User: How does this starting nanobody sit on its target, the putative N-acetyltransferase YjaB from Pseudomonadota?

Target: MKHAHGATVRAYSDTADRMQLAEIWLDASRIGHPFLTEEDLLAQQAKVRDVYLPQAENWVAEIDGKPAGFIGLIDNFIGGLFVAPAAHGHGLGKALVLHAAKLKGALEVEVYADNLSAVAFYQRMGFVELLRHAHDDEGRPLEVIRMRRAA

Starting binder: QVQLQESGGGLVQAGGSLRLTCALSERISRGFVVGWFRQPPGKEREFVASLFWVRDTTHYTDSVKGRFTISRDNAENTLYLQMNSLKTEDTAVYYCAAERVGNIQLPSFKDYWGQGTQVTVSS

In silico complex, binder last:
């Protein structure tokens, strides 16, 4: 895979980015959450658009001046890391994680264990498992892994 | 599993004070909006106050501004409602509630509610 060239990471602009980042979230999440229906994804997208993005500390990765991924931070916790599927293979996820690590030092994240590509990605970024839960916080039998990257 | 447990309700005279406590599970401490609702006798549940956990940003319904304070103790993972200058109109069952909005890696579709604690303000 080639690393992204011309990629930049910049601060989120609510007026410029909110709608497009919510679309990136949706497109990426269709791949990462095969257990969710389209209806579930659209309901969650509205929450991402209207509640999460205006309030989290977001950083945007661009290719050719166009948003292609983002990382949302709640202190040192990664609330979300999403790259548009069309922009995969450009190293954007790595660039966003390294940017967050520079700002925050140690990082934490939670992911579903069945999202194998996400788990593998975070392991490659130096995250290690801290703990596991057999069920998510809504009681679904979907295993959740909390992972941490040292500073 | 998100768990909410209220305490601190009781009987108090008008003009008095009470402090409600809501113990939150460790997993709820990040990425949540948490708050208090109340259900007066014979009425629908109504919003009282809320707090965005990560930034400690608060919001209040008009009838409690200046009298009630929502706060949190991040180390104890606990939400509070300090209720001062209580009025008979504040009599209600008070509920702690939460919604996870700050972890969009794990989509969430549930609101979480405690069992409620009775506050009775006598004249």
């Amino acid at each position: 895979m080639k690393h992204a060239h011309g990629a930049t990471v910049r601060a989120y602009s609510d007026t410029a980015d909110r709608m497009q980042l919510a679309e990136i979230w949706l497109d990426a999440s269709r791949i990462g959450h095969p257990f969710l229906t389209e209806e579930d994804l659209l309901a969650q997208q509205a929450k991402v658009r209207d509640v999460y993005l205006p309030q989290a500390e977001n950083w945007v990765a661009e290719i050719d001046g166009k948003p292609a991924g983002f990382i949302g931070l709640i202190d040192n916790f990664i609330g979300g890391l999403f790259v548009a599927p069309a922009a995969h293979g450009h190293g954007l996820g790595k660039a966003l994680v390294l940017h967050a690590a520079k700002l925050k030092g140690a990082l934490e994240v939670e992911v579903y264990a069945d999202n194998l590509s996400a788990v593998a990605f975070y392991q490659r970024m130096g995250f290690v498992e801290l703990l596991r839960h057999a069920h998510d916080d809504e009681g679904r039998p979907l295993e959740v892994i909390r992972m941490r990257r040292a500073a | 599993q998100v768990q909410l447990q209220e305490s601190g309700g009781g009987l108090v005279q008008a003009g008095g004070s009470l402090r409600l406590t809501c113990a939150l599970s460790e997993r709820i401490s990040r990425g949540f909006v948490v708050g208090w609702f109340r259900q007066p006798p014979g009425k629908e549940r109504e919003f009282v106050a809320s707090l965005f956990w990560v930034r400690d940003t608060t919001h209040y319904t008009d009838s409690v501004k200046g009298r009630f304070t929502i706060s949190r103790d991040n180390a104890e993972n606990t939400l509070y409602l300090q209720m001062n200058s209580l009025k008979t109109e504040d009599t209600a069952v008070y509920y702690c509630a939460a919604e996870r909005v700050g972890n969009i890696q794990l989509p969430s579709f549930k609101d979480y509610w405690g069992q409620g604690t009775q506050v009775t303000v006598s004249s």

Advisor: Every structure and binding effect here is computed, with nothing measured at the bench. Residues are numbered sequentially along each chain, without an antibody scheme.

CDR3 makes most of the contact. Its Ile104 nestles among target Trp25, Val48, Tyr52, Phe70 and Phe82, while Gln105 through Phe109 add packing and hydrogen bonds. Binder Glu99 and Arg100 form salt bridges with target Lys47 and Asp137, respectively. CDR1 touches target Phe77, and CDR2 meets target Gln55 and Ile74. Each step is compared with the parent, the best design so far.

User: What does R100P do in CDR3?

Advisor: It is predicted to leave binding about unchanged. The salt bridge to target Asp137 dwindles to a glancing touch, while binder Ser108 and Phe109 gain packing against target Glu138. That packing, or proline's rigidity, may offset the lost charge. The parent stays.

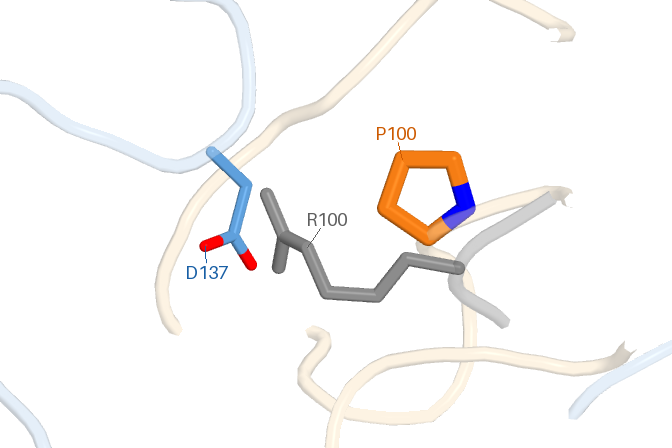
R100P beside target Asp137, with the old side chain gray, the new one orange and target residues blue. Throughout, dashed lines are the polar contacts of just the one model drawn; a bond that most other predictions lack is treated as absent in the text.

User: And V101M, next door?

Advisor: Little change is expected, so valine remains. Both side chains lie against target Val51. The longer methionine also reaches target Lys47, but binder Ser108 loses its backbone hydrogen bond to that lysine, perhaps an even trade.

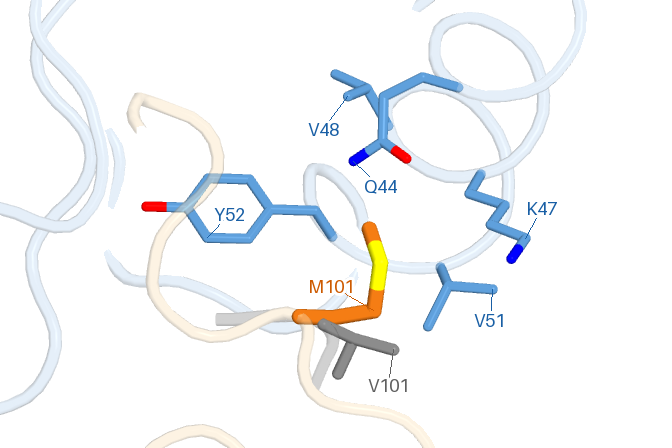
V101M with target Lys47, Val48, Val51 and Tyr52.

User: What about N103F, further along CDR3?

Advisor: This mutation is predicted to impair binding and is dropped. Binder Asn103 rests against target Phe77, whereas the variant cannot be placed reliably. An aromatic ring may be too bulky where the small amide fits.

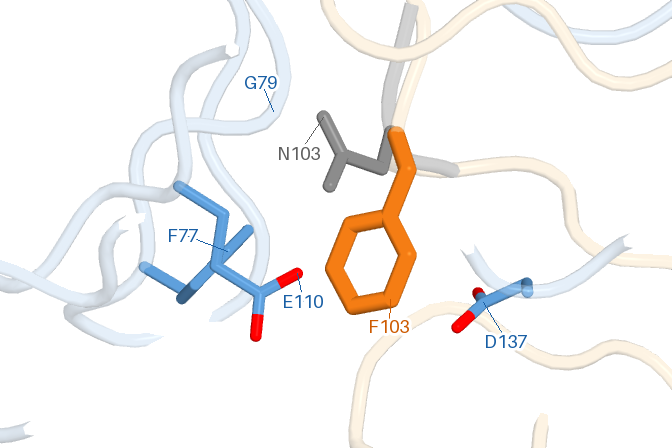
N103F with target Phe77, Gly79, Glu110 and Asp137.

User: How do R100L and L106S fare together?

Advisor: The pair is expected to hurt and is not kept. In the parent, Arg100 pairs with target Asp137, and Leu106 lies against target Glu110, Val111, Tyr112 and Val144. The variant's placement is uncertain. Small, polar serine could forfeit leucine's packing, but this step cannot separate the two mutations.

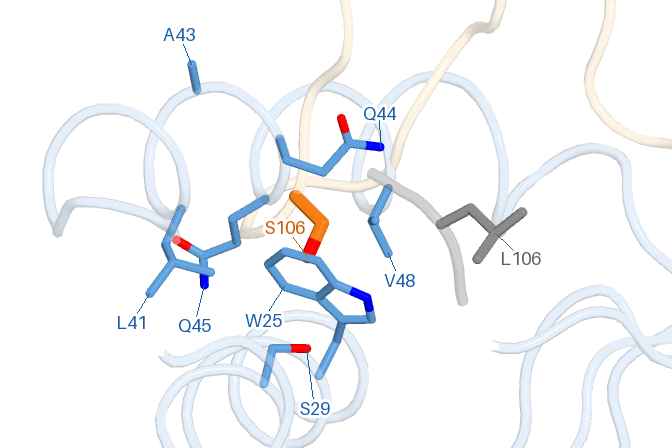
L106S, overlaid on the parent's pose, with target Trp25, Leu41, Gln44 and Val48.

User: What happens with I28V in CDR1?

Advisor: It is predicted to improve binding and joins the parent. Valine is slightly smaller than isoleucine, but neither touches the target consistently, so the contacts do not explain the gain.

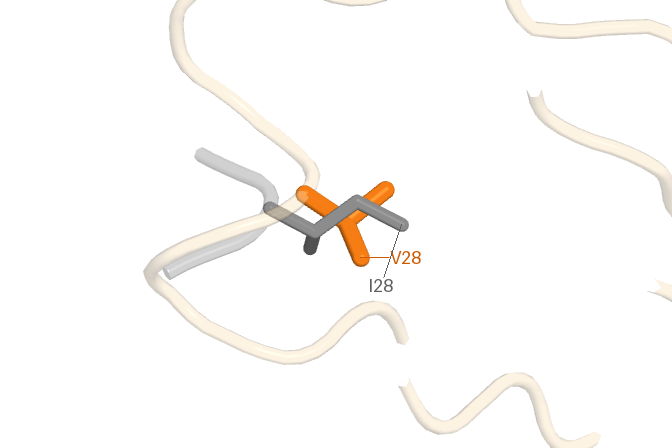
I28V, with no target residue near enough to draw.

User: And F32Q in CDR1 with Y112N in CDR3?

Advisor: Together they are expected to hurt badly and are discarded. Binder Phe32 only grazes target Asp137, while binder Tyr112 hydrogen-bonds to that aspartate's backbone. No dependable arrangement emerges for the variant. Replacing aromatic rings with amides might remove support for the loops, though either mutation could be responsible.

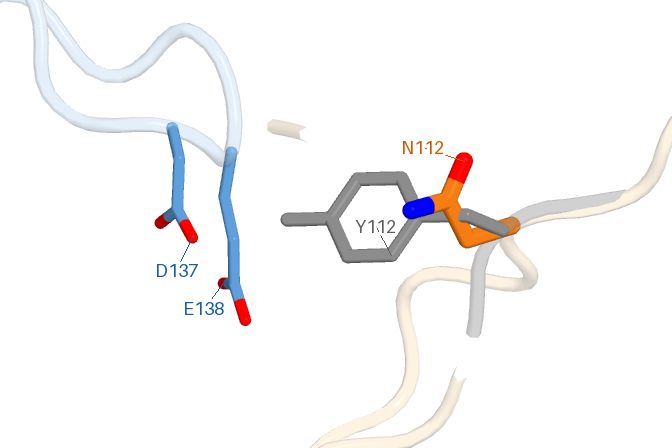
Binder Y112N, overlaid on the parent's pose, with target Asp137 and Glu138.

User: What does R27P do in CDR1?

Advisor: Predicted binding holds about level, so the parent stands. Neither arginine nor proline has a lasting target contact here. Binder Glu99 loses packing against target Lys47, apparently at little cost.

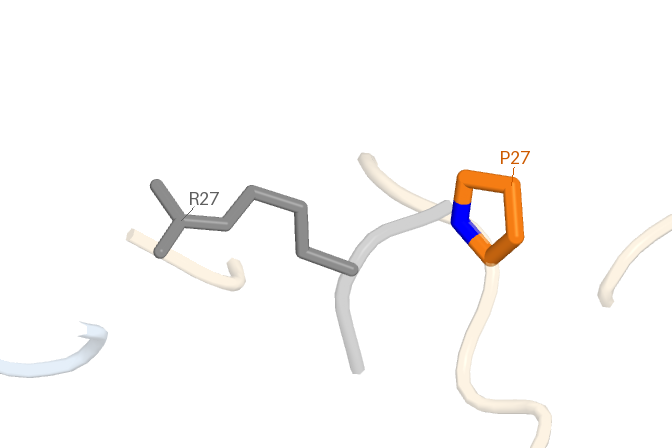
R27P, with the parent overlaid on the new pose and no target residue near enough to draw.

User: How about R30K with G31Q in the same loop?

Advisor: This step is expected to help, and both mutations carry forward. Binder Arg30 touches target Phe77 and pairs with Glu108, but sits near the target's positive Arg146. Lys30 gives up those contacts, and Gln31 takes over at Phe77, where glycine has no steady contact.

Binder Arg100 also gains a salt bridge to target Glu138, binder Phe109 meets target Arg140, and binder Tyr112 gains a hydrogen bond to target Asp137. Binder Gln105 loses its backbone bond to target Gly79. Easing charge repulsion while keeping Phe77 covered may explain the gain, but neither mutation can be credited alone.

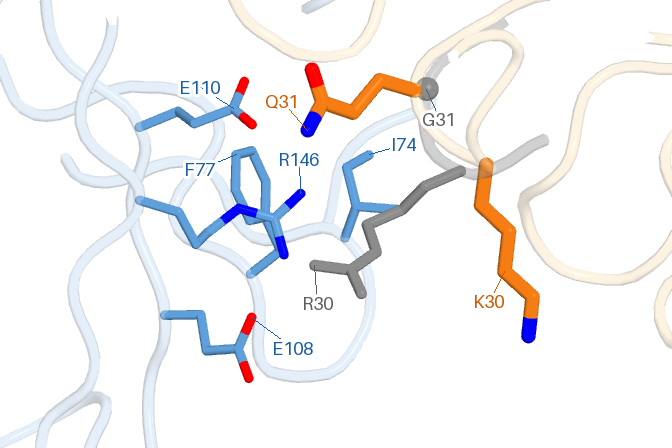
R30K and G31Q with target Ile74, Phe77, Glu108 and Arg146.

User: What about V101L in CDR3?

Advisor: It is predicted to impair binding severely, so valine stays. Valine contacts target Val51, while the leucine variant has no trustworthy placement. Size alone is an unlikely cause, since methionine is tolerated in an earlier parent. Leucine's branch, further out than valine's, may fit less readily than a flexible chain.

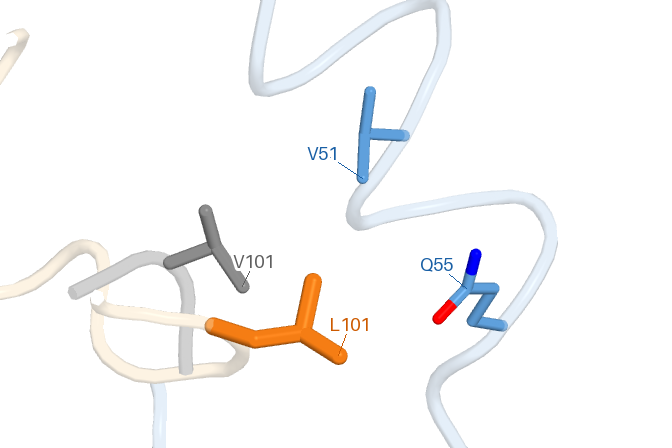
V101L with target Val51 and Gln55.

User: And P107L in that loop?

Advisor: Leucine is expected to hurt and is not adopted. It retains proline's packing against target His33, Leu36, Gln44 and Tyr112, adding target Phe35 and backbone hydrogen bonds to target Tyr112 and Arg140. However, binder Arg100 loses its salt bridge to target Glu138. That loss, or the loss of proline's backbone restraint, may outweigh the added contact.

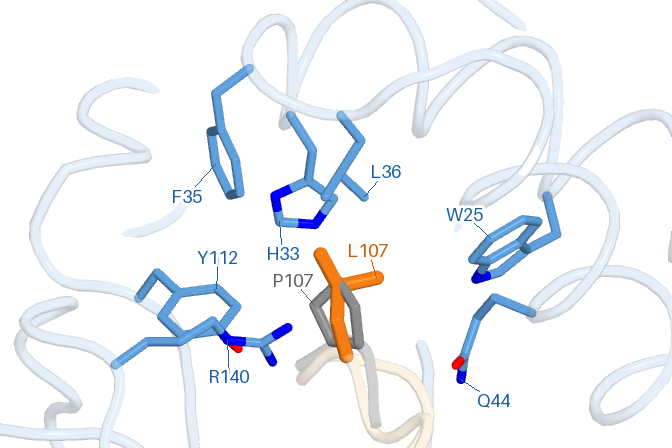
P107L with target His33, Phe35, Leu36, Gln44, Tyr112 and Arg140.

User: What does W53L do in CDR2?

Advisor: The mutation is predicted to improve binding and enters the parent. Tryptophan leans on target Ile74; leucine makes no steady contact, and binder Gln31 reaches Ile74 instead. Binder Arg100 swaps target Glu138 for Glu110 as a salt-bridge partner, and now lies near target Arg146 rather than Arg140. The benefit may be indirect, with a smaller side chain letting neighboring loops settle.

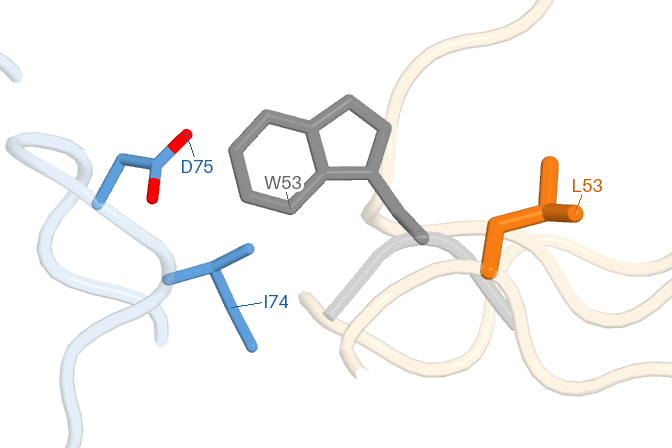
W53L with target Ile74 and Asp75.

User: How do R100Y and Y112S fare in CDR3?

Advisor: They are expected to hurt greatly, leaving the parent in place. Binder Arg100 bridges to target Glu110 and Asp137, while binder Tyr112 now just brushes Asp137. Neutral tyrosine cannot replace those salt bridges, but the variant's position is unresolved and either mutation may contribute.

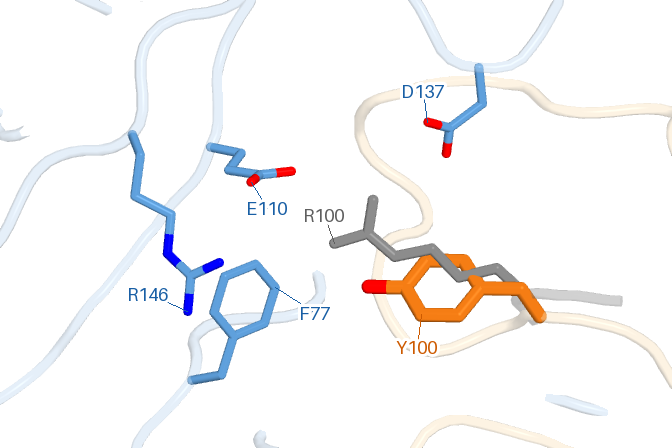
R100Y with target Phe77, Glu110, Asp137 and Arg146.

User: And F52W in CDR2 with N103Y in CDR3?

Advisor: This pair is predicted to impair binding sharply and is set aside. Binder Phe52 rests on target Val51 and Gln55, while binder Asn103 touches target Phe77 and hydrogen-bonds to target Glu110. The variant lacks a reliable fit. Crowding is plausible and would agree with N103F, although tryptophan's share is unknown.

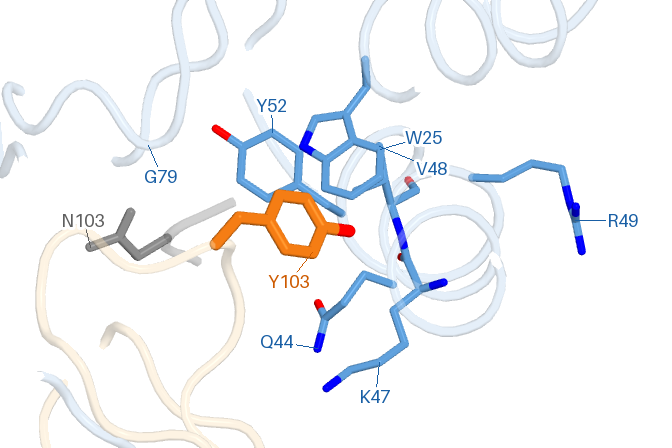
N103Y, overlaid on the parent's pose, with target Trp25, Val48, Tyr52 and Gly79.

User: What about the binder's Y112K alone?

Advisor: It is expected to hurt substantially, so tyrosine stays. Tyrosine only skims target Asp137, and lysine holds no steady contact. Elsewhere, binder Lys30 loses a salt bridge to target Asp75, and binder Gln31 leaves target Ile74 and Phe77. Binder Val33 and Phe47 gain contact around target Val51. This suggests the nanobody reorients, perhaps because the ring normally supports CDR3.

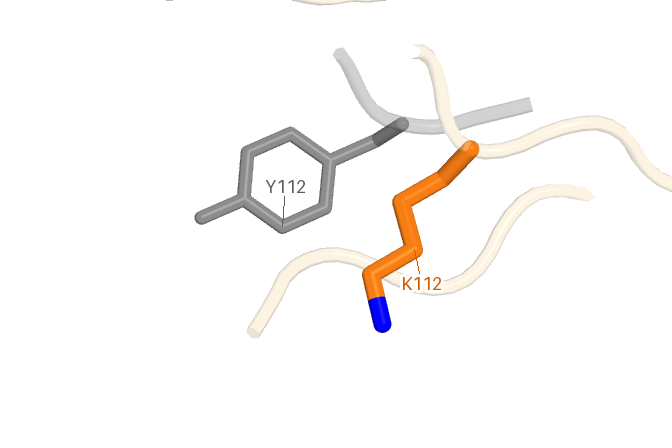
Binder Y112K, with the parent overlaid on the new pose and no target residue near enough to draw.

User: What happens with R100G?

Advisor: Glycine is predicted to impair binding heavily and is rejected. The salt bridges to target Glu110 and Asp137 vanish, as does binder Gln31's contact with target Ile74, although binder Ser108 gains contact with target Glu138. Since proline is tolerated in the starting design, lost charge may be only part of the cause. Glycine could loosen the loop, or this parent could depend more on arginine.

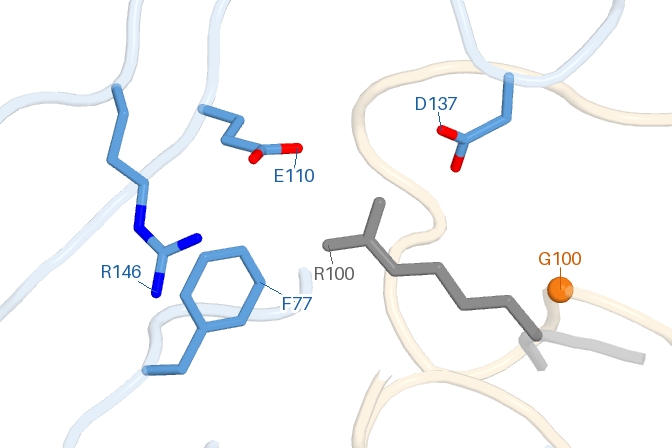
R100G with target Phe77, Glu110, Asp137 and Arg146.

User: Which design is best overall?

Advisor: The one carrying I28V, R30K, G31Q and W53L. Together they are predicted to improve binding greatly over the start, with moderate confidence in the modelled interface.

Final binder: QVQLQESGGGLVQAGGSLRLTCALSERVSKQFVVGWFRQPPGKEREFVASLFLVRDTTHYTDSVKGRFTISRDNAENTLYLQMNSLKTEDTAVYYCAAERVGNIQLPSFKDYWGQGTQVTVSS

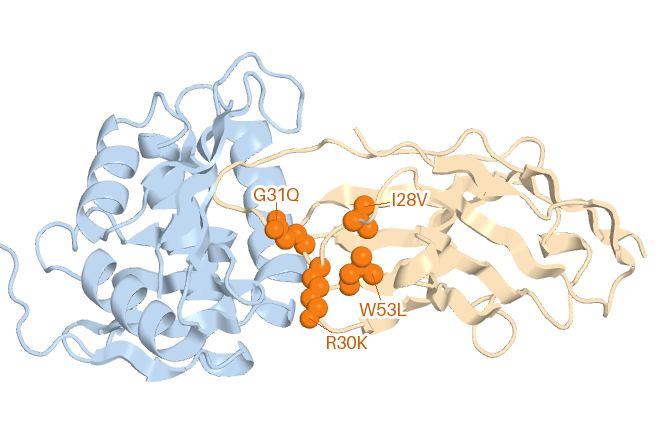
The final complex, with the target pale blue, the binder pale orange and side chains changed from the start as orange spheres.

User: What does this target want from a binder?

Advisor: The predictions favor keeping the original CDR3. Hydrophobic Ile104 fills the target's aromatic-rich pocket, Gln105 and Ser108 supply hydrogen bonds, and Leu106 and Phe109 add nonpolar packing, though these roles rest mainly on modelled contacts. The steps support compact Val101, small polar Asn103, rigid Pro107 and aromatic Tyr112 in the binder, with positive Arg100 facing target Glu110 and Asp137.

The predicted gains lie in the binder's CDR1 and CDR2: the smaller Val28 and Leu53, and Lys30 with Gln31 beside target Ile74, Asp75 and Phe77. In the binder, the predictions disfavor glycine at 100, leucine at 101 or 107, aromatic bulk at 103 and lysine at 112.